Researcher: A phenylalanine on a helix near the C-terminus marks the site on our target, an HRDC domain-containing protein from Pseudomonadota.

The target sequence: MKHKFFAISARHPEAGEEALDTFCSQHKVSFVEKQLVMDGEQSFWSVCVTYQVANSTFKGGDSRKPKVDYKKILSTEDFGLYLELHALRKEVAERQAVPAYAVFTNEHLAAMVQQRINSKSGLEGVSNIGSKRIEHYGEDFLQKLNEFWARDFLGKSGEAQENQS

The starting nanobody: EVQLVESGGGLVQPGGSLRLSCAASDYSFSNYNMGWYRQAPGKGREFVAAILASGITVYADSVKGRFTISRDNSKNTVYLQMNSLRAEDTAVYYCAAQNLWRRDEIYWGQGTQVTVSS

Co-folded model of the target and the binder:
């Protein structure tokens, strides 16, 4: 565990905010603590960032693919499913006491959405999903995917909204 | 484009059974969610049951335990077994299909009448 300290002007915080944001984007942050230090016009936020150093892929920056903004790549509806899968992964990871990436990576989740995955054999076709992940986690995710793919069919909750047309 | 043809409707007494069939014209049938909706006179169209492309089945609460949906991919056909029929089940039953790759399009059959009456 390491600590990085920032002093961010209370009156003119913009440069300090940018430095803090940059640091947090480049490191695995555990938590951030802050305290306002009152010193009149020189008042500032004392910020302590607690972060992990070991095995960070940020060391090379290139050892993994750039962070992808799936909100910009996926349609609004498909991004909604991506977020539901993200939430399901969090629930499963907590229940199984494993890191989220051990269940499925963000790339795996996005591929499930983009490729309209609806079956175990479909999951097997997704790049870098091994059979052990599919056996352990695949059914829960396939259930969520198939519920989503069928939503308009089952109705939105059925009603087509008595569409105001 | 898929064409859907329902059959098996008719008149039955309360407590009786009927089996509806829906034959689909598209040999990519395995890519479709299939299901049944119904419409009673003066009411909107209501979900009854679905069998998804994955094989997962979903039922409306009003029919759960009485109706069973199934599919036979070798015959491009979906079935609805309706048991313990009640007067409230009287409706025109419509087969519905949705291709996973064109989810904004739902195809409908012409419907088959089911009447539950003594």
């Amino acid at each position: 565990m390491k600590h990085k300290f920032f002093a961010i002007s209370a009156r003119h915080p913009e440069a300090g905010e940018e430095a803090l944001d940059t640091f947090c984007s480049q490191h695995k942050v555990s938590f951030v603590e802050k305290q306002l230090v009152m010193d009149g016009e020189q008042s500032f936020w004392s910020v302590c960032v607690t972060y992990q150093v070991a095995n960070s892929t940020f060391k090379g920056g290139d050892s993994r693919k750039p962070k992808v903004d799936y909100k910009k790549i996926l349609s609004t509806e498909d991004f909604g499913l991506y977020l539901e899968l993200h939430a399901l992964r969090k629930e499963v990871a907590e229940r199984q006491a494993v890191p989220a990436y051990a269940v499925f990576t963000n790339e795996h989740l996005a591929a499930m959405v983009q490729q309209r995955i609806n079956s175990k054999s479909g999951l097997e076709g997704v790049s870098n999903i091994g059979s052990k992940r599919i056996e352990h986690y695949g059914e829960d995710f396939l259930q969520k995917l198939n519920e989503f793919w069928a939503r308009d069919f089952l109705g939105k909750s059925g009603e087509a909204q008595e569409n105001q047309s | 484009e898929v064409q859907l043809v329902e059959s098996g409707g008719g008149l039955v007494q309360p407590g009786g059974s009927l089996r509806l069939s829906c034959a689909a014209s598209d040999y990519s049938f395995s890519n479709y969610n299939m299901g049944w909706y119904r419409q009673a006179p003066g009411k909107g169209r209501e979900f009854v049951a679905a069998i998804l492309a994955s094989g997962i089945t979903v039922y409306a609460d009003s029919v759960k335990g009485r109706f069973t949906i199934s599919r036979d991919n070798s015959k491009n056909t979906v079935y609805l077994q309706m048991n313990s029929l009640r007067a409230e089940d009287t409706a025109v039953y419509y087969c519905a299909a949705q291709n996973l790759w064109r989810r904004d399009e739902i195809y409908w059959g012409q419907g088959t009448q089911v009447t539950v009456s003594s």

Modeller: Every structure and binding verdict here comes from computational prediction, with nothing measured. Numbering runs sequentially along each chain, without an antibody scheme.

Researcher: Is binding lost with A53L in the binder's CDR2 loop plus R103K in CDR3?

Modeller: Yes, predicted binding declines, so the start remains the running best. Neither design is placed reliably on the target, so contacts cannot explain why.

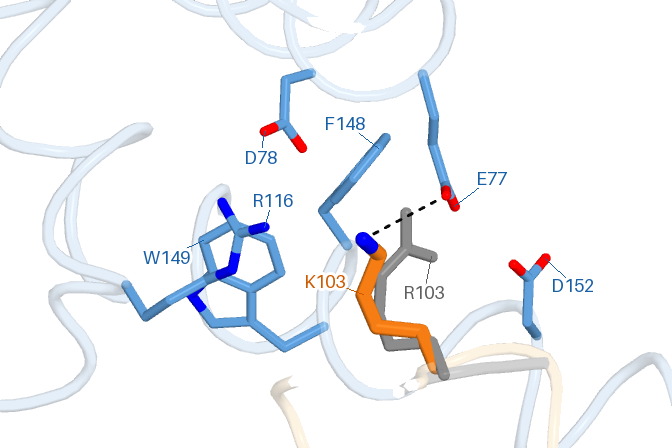
R103K, with the old binder laid onto the new pose: old side chain gray, new one orange, and target residues, including Glu77 and Asp152, blue. Throughout, dashed lines are the polar contacts of just the one model drawn; only those that persist from model to model count as bonds in the text.

Researcher: Could M34A in CDR1 plus E105K in CDR3 weaken the interaction?

Modeller: Unlikely; they are predicted to strengthen it, and both carry forward. A credible pose emerges, with binder Ala34 grazing target Phe153 and binder Lys105 grazing target Gln164. Either the smaller side chain or the charge reversal could be responsible.

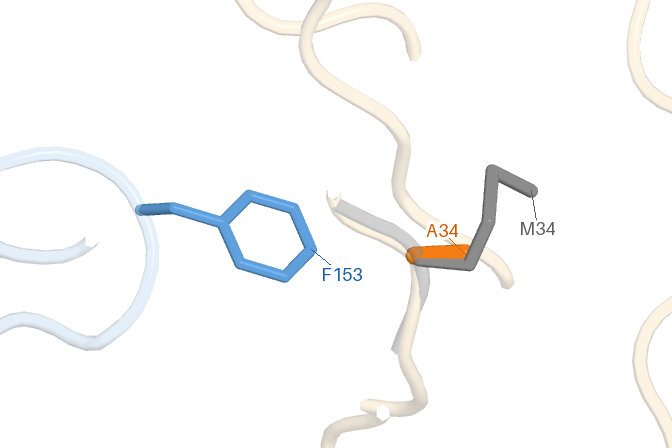
M34A near target Phe153, with the old binder laid onto the new pose.

Researcher: Gain, loss or no change from W101F in CDR3?

Modeller: A predicted gain, and it joins the running best. Both rings rest against target Gln115 and Arg116, but the pose shifts. Perhaps the smaller ring settles more easily there.

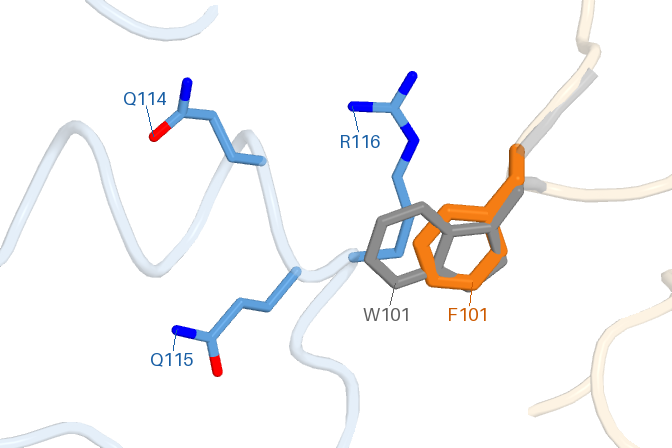
W101F near target Gln115 and Arg116, with the old binder laid onto the new pose.

Researcher: Does the CDR3 mutant I106L gain or lose affinity?

Modeller: Neither; predicted affinity is conserved, and Ile106 stays. Leucine keeps the contact with target Phe153 and adds Ser157. The shifted pose gains some polar contacts and sheds other interactions, which may cancel out.

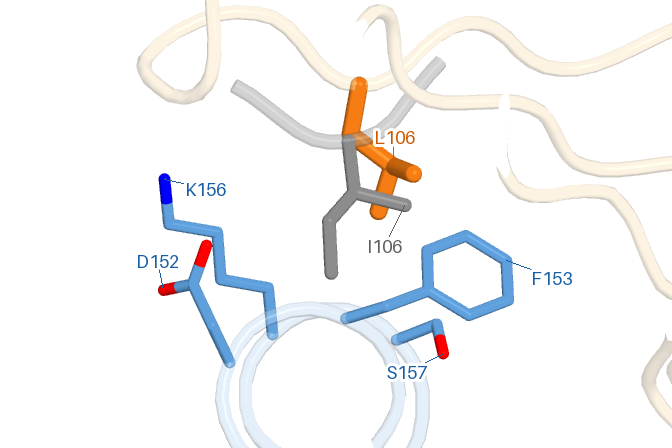
I106L near target Phe153 and Ser157.

Researcher: Imagine the running best with V58A in CDR2 and K105P. How would affinity compare?

Modeller: It is predicted to be lower, so neither is kept. Alanine loses valine's hydrophobic contact with target Leu154, and the pose moves. Binder position 105 has no lasting contact either way, though proline could constrain CDR3. Either mutation might be the cause.

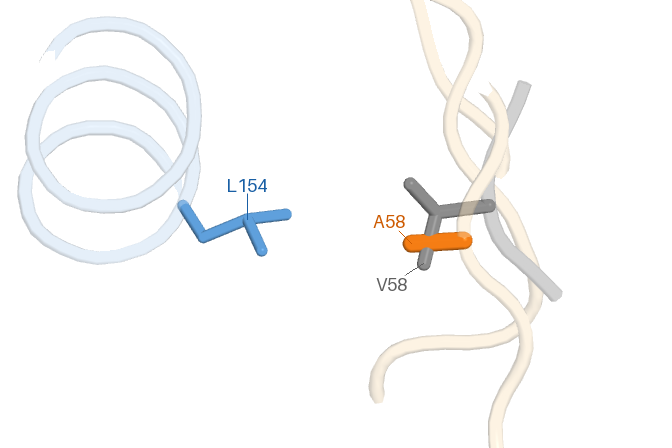
V58A near target Leu154.

Researcher: Is binding lost with A50W in CDR2?

Modeller: No, it is preserved in the prediction, and Ala50 stays. Alanine meets target Phe153, while tryptophan also reaches Ala150 and Leu154. However, binder Phe47 leaves target Leu154 as the pose shifts, so the added bulk seems to trade contacts.

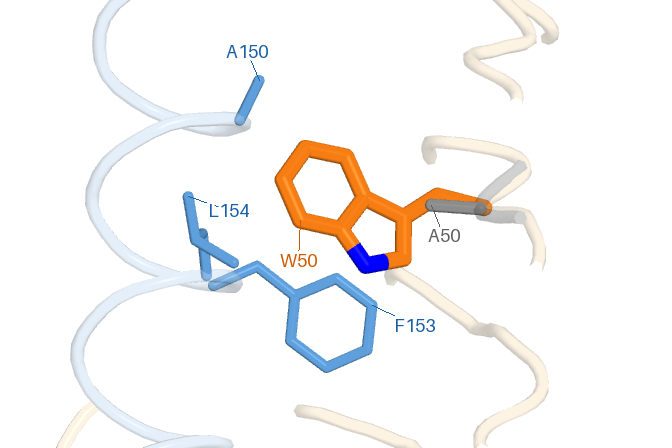
A50W near target Ala150, Phe153 and Leu154.

Researcher: Could R103F weaken the interaction?

Modeller: Yes, it is predicted to weaken it greatly, so Arg103 stays. Arginine forms salt bridges with target Glu77 and Asp152, and lies against Phe148 and Trp149 while hydrogen bonding to their backbone. Phenylalanine's ring offers neither charge nor hydrogen bond donors, plausibly why this mutant has no dependable pose.

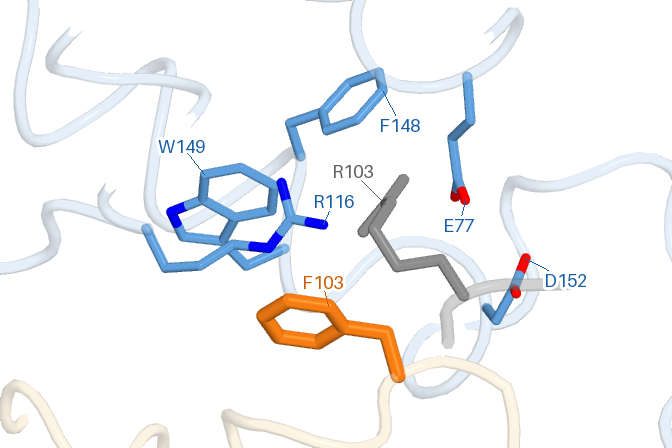
R103F near target Glu77, Trp149 and Asp152.

Researcher: Gain, loss or no change from A34M with K105R?

Modeller: No predicted change, so neither is adopted. Methionine, like alanine, only brushes target Phe153, and neither basic residue at binder position 105 holds a contact. Tolerance of the restored methionine hints that the earlier gain owed more to replacing binder Glu105.

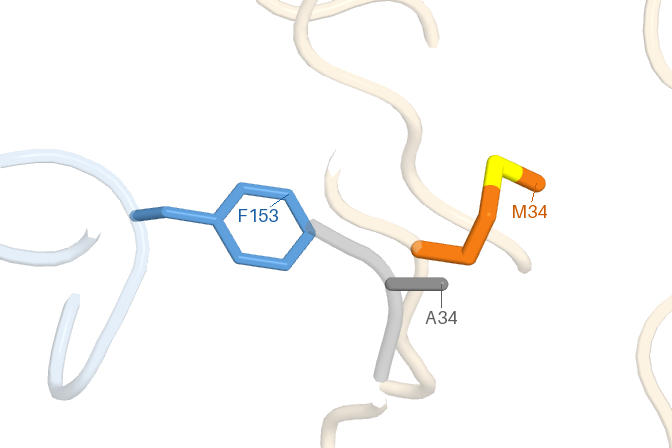
A34M near target Phe153.

Researcher: Does the mutant with I56V in CDR2 and R103S gain or lose affinity?

Modeller: It loses a great deal of predicted affinity and is dropped. Binder Ile56 had touched target Asn146, but the mutant cannot be placed reliably. Serine cannot replace arginine's salt bridges, the likelier cause given R103F, though I56V may contribute.

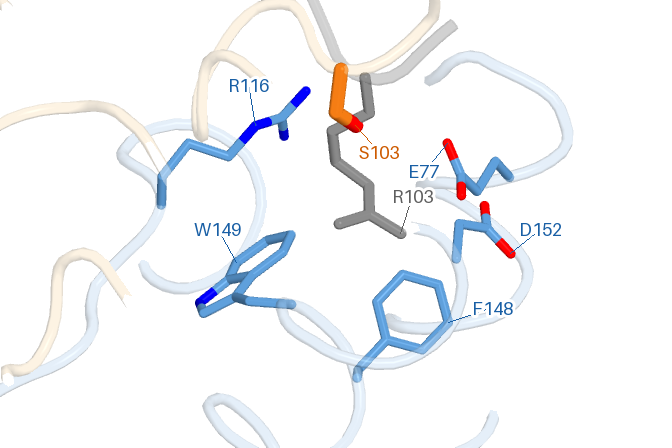
R103S near target Glu77 and Asp152, with the mutant laid onto the earlier pose.

Researcher: Imagine changing only N33H, in CDR1. How would affinity compare?

Modeller: It is computed to be far lower, so Asn33 stays. Asparagine hydrogen bonds to the backbone of target Trp149 and sits against Phe153. With histidine no convincing pose remains, perhaps because its ring fits poorly so near the helix.

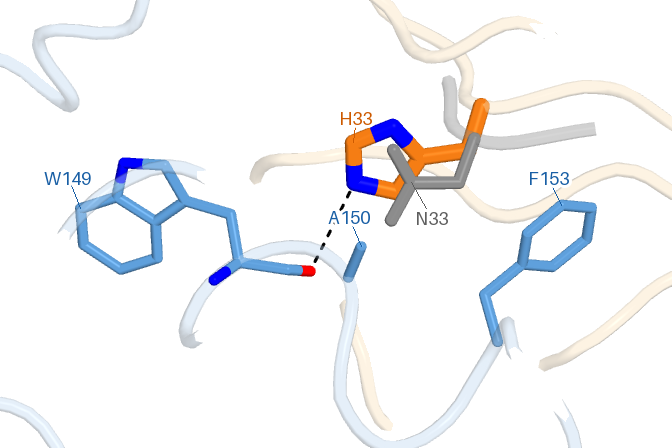
N33H near target Trp149, Ala150 and Phe153.

Researcher: Is binding lost with I106F and Y107H in CDR3?

Modeller: No, predicted binding holds, and the running best is unchanged. Phenylalanine extends beyond target Phe153 to Lys156, Ser157 and Ala160, while binder position 107 makes no persistent contact either way. Losses in the shifted pose, including binder Val58 against target Leu154, may offset this.

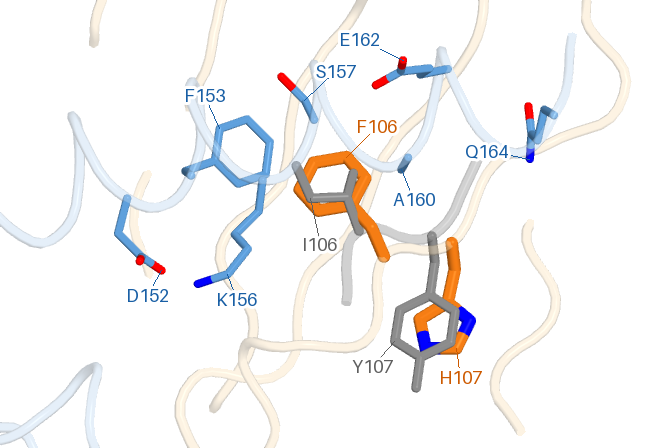
I106F and Y107H, with target residues including Phe153, Lys156, Ser157 and Ala160.

Researcher: Could L100N in CDR3 weaken the interaction?

Modeller: Yes, weakening is predicted, so Leu100 stays. Leucine nestles against target Arg116 and Trp149, its backbone hydrogen bonding to that arginine. Asparagine sustains none of this, and binder Phe101 slips off target Gln115. A hydrophobic side chain probably helps seat the loop.

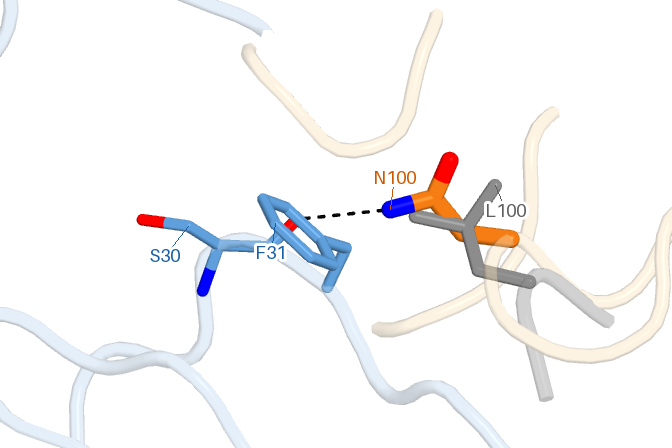
L100N with target Ser30 and Phe31, and the old binder laid onto the new pose.

Researcher: Gain, loss or no change from A96N in CDR3?

Modeller: A large predicted gain, making this the running best. Asparagine keeps alanine's contact with target Phe153 and adds a hydrogen bond to Ser157. The pose shifts: binder Gln98 bonds to target Asp152 and binder Arg103 reaches target Asp78, while binder Asn33 loses its hydrogen bond and Val58 its contact. Those Gln98 and Arg103 gains also appear in neutral mutants, so the bond from position 96 may be what matters.

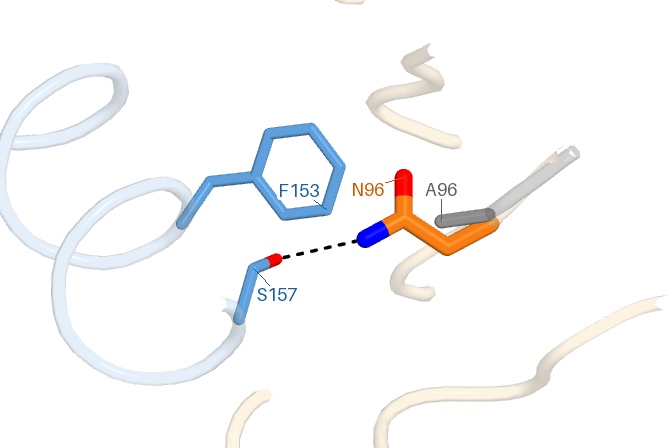
A96N near target Phe153 and Ser157, with the old binder laid onto the new pose.

Researcher: Does N33H with I56L gain or lose affinity against this running best?

Modeller: It loses predicted affinity, and neither is kept. Histidine still meets target Phe153, but leucine only skims Asn146, where isoleucine sat snugly. Binder Leu100 also leaves target Trp149. Histidine is suspect from its earlier result, but the effects cannot be separated here.

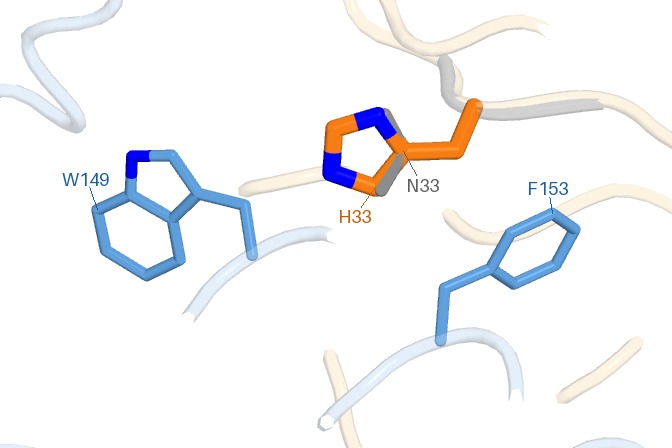
N33H near target Trp149 and Phe153, with the old binder laid onto the new pose.

Researcher: Imagine R103A as the only difference. How would affinity compare?

Modeller: Lower affinity is expected, so arginine stays. Alanine retains the backbone hydrogen bond to target Lys156 but gives up the salt bridges to Glu77, Asp78 and Asp152 and the contact with Trp149. These apparently outweigh any repulsion arginine feels from nearby target Arg116 and Lys156.

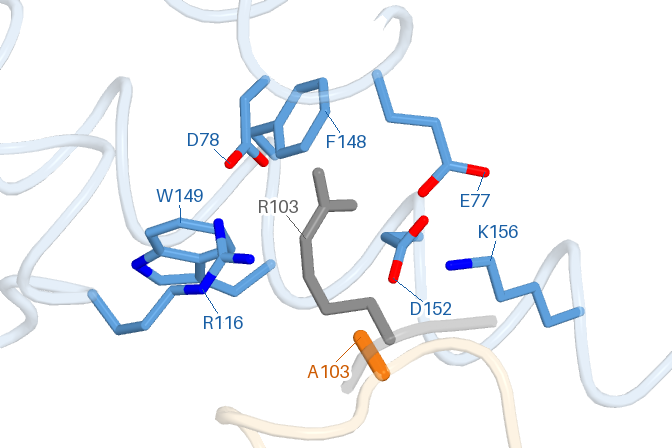
R103A near target Glu77, Asp78, Asp152 and Lys156.

Researcher: Is binding lost with L52Y in CDR2?

Modeller: Yes, predicted binding falls sharply, so Leu52 stays. Tyrosine keeps leucine's contact with target Ala150 and reaches Phe153, which binder Ala50 stops touching. Crowding is possible, but the contacts hardly explain so large a loss.

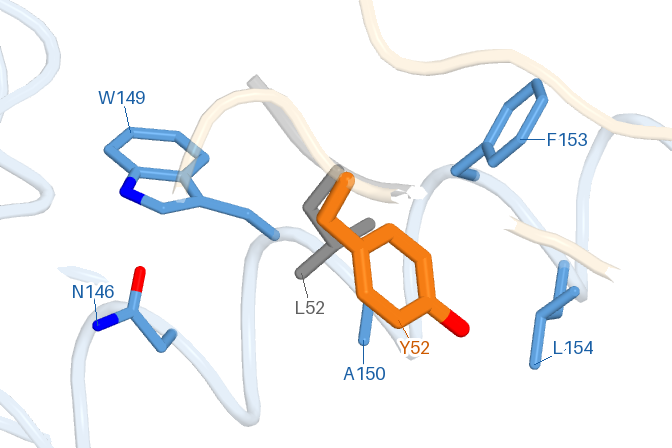
L52Y near target Ala150 and Phe153.

Researcher: Could N96H weaken the interaction?

Modeller: Unlikely; it is predicted to stay similar, and Asn96 remains. Histidine likewise touches target Phe153 and hydrogen bonds to Ser157, with some contacts exchanged elsewhere. That suggests the bond matters more than the exact shape.

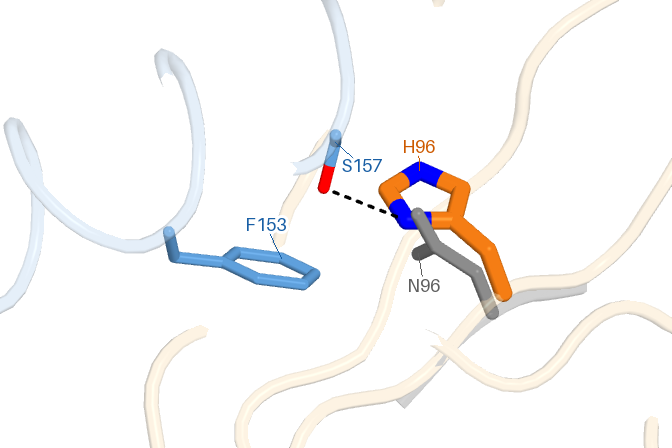
N96H near target Phe153 and Ser157.

Researcher: Which design is best overall?

Modeller: The one carrying M34A, A96N, W101F and E105K, predicted to bind far better than the start.

Its sequence: EVQLVESGGGLVQPGGSLRLSCAASDYSFSNYNAGWYRQAPGKGREFVAAILASGITVYADSVKGRFTISRDNSKNTVYLQMNSLRAEDTAVYYCNAQNLFRRDKIYWGQGTQVTVSS

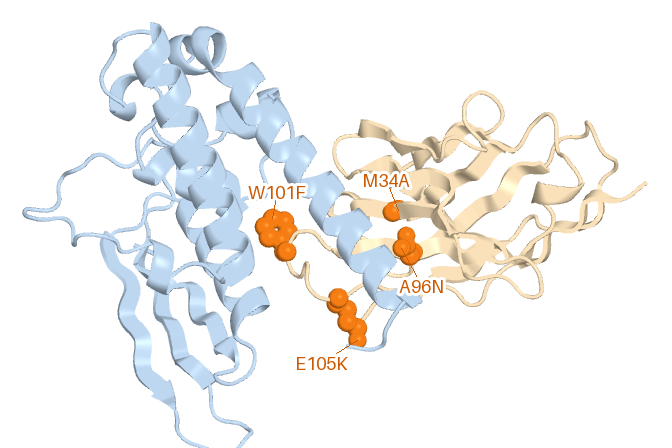
The final complex, target pale blue and binder pale orange, with side chains that differ from the start as orange spheres.

Researcher: What does this target want from a binder?

Modeller: The predictions favor surrounding target Phe153 with binder Asn33, Ala50, Asn96, Gln98 and Ile106, while framework residues Tyr37, Arg45, Phe47 and Trp108 cover the helix further along. They favor asparagine or histidine at binder position 96 to hydrogen bond with target Ser157, and arginine at 103 for the target's acidic cluster of Glu77, Asp78 and Asp152. Beside target Arg116, they prefer hydrophobic leucine at binder position 100 and phenylalanine over tryptophan at 101.

On the binder, they argue against an uncharged residue at 103, asparagine at 100, histidine at 33 and tyrosine at 52. Larger aromatics at 50 and 106 appear tolerated, but their extra contacts bring no predicted gain.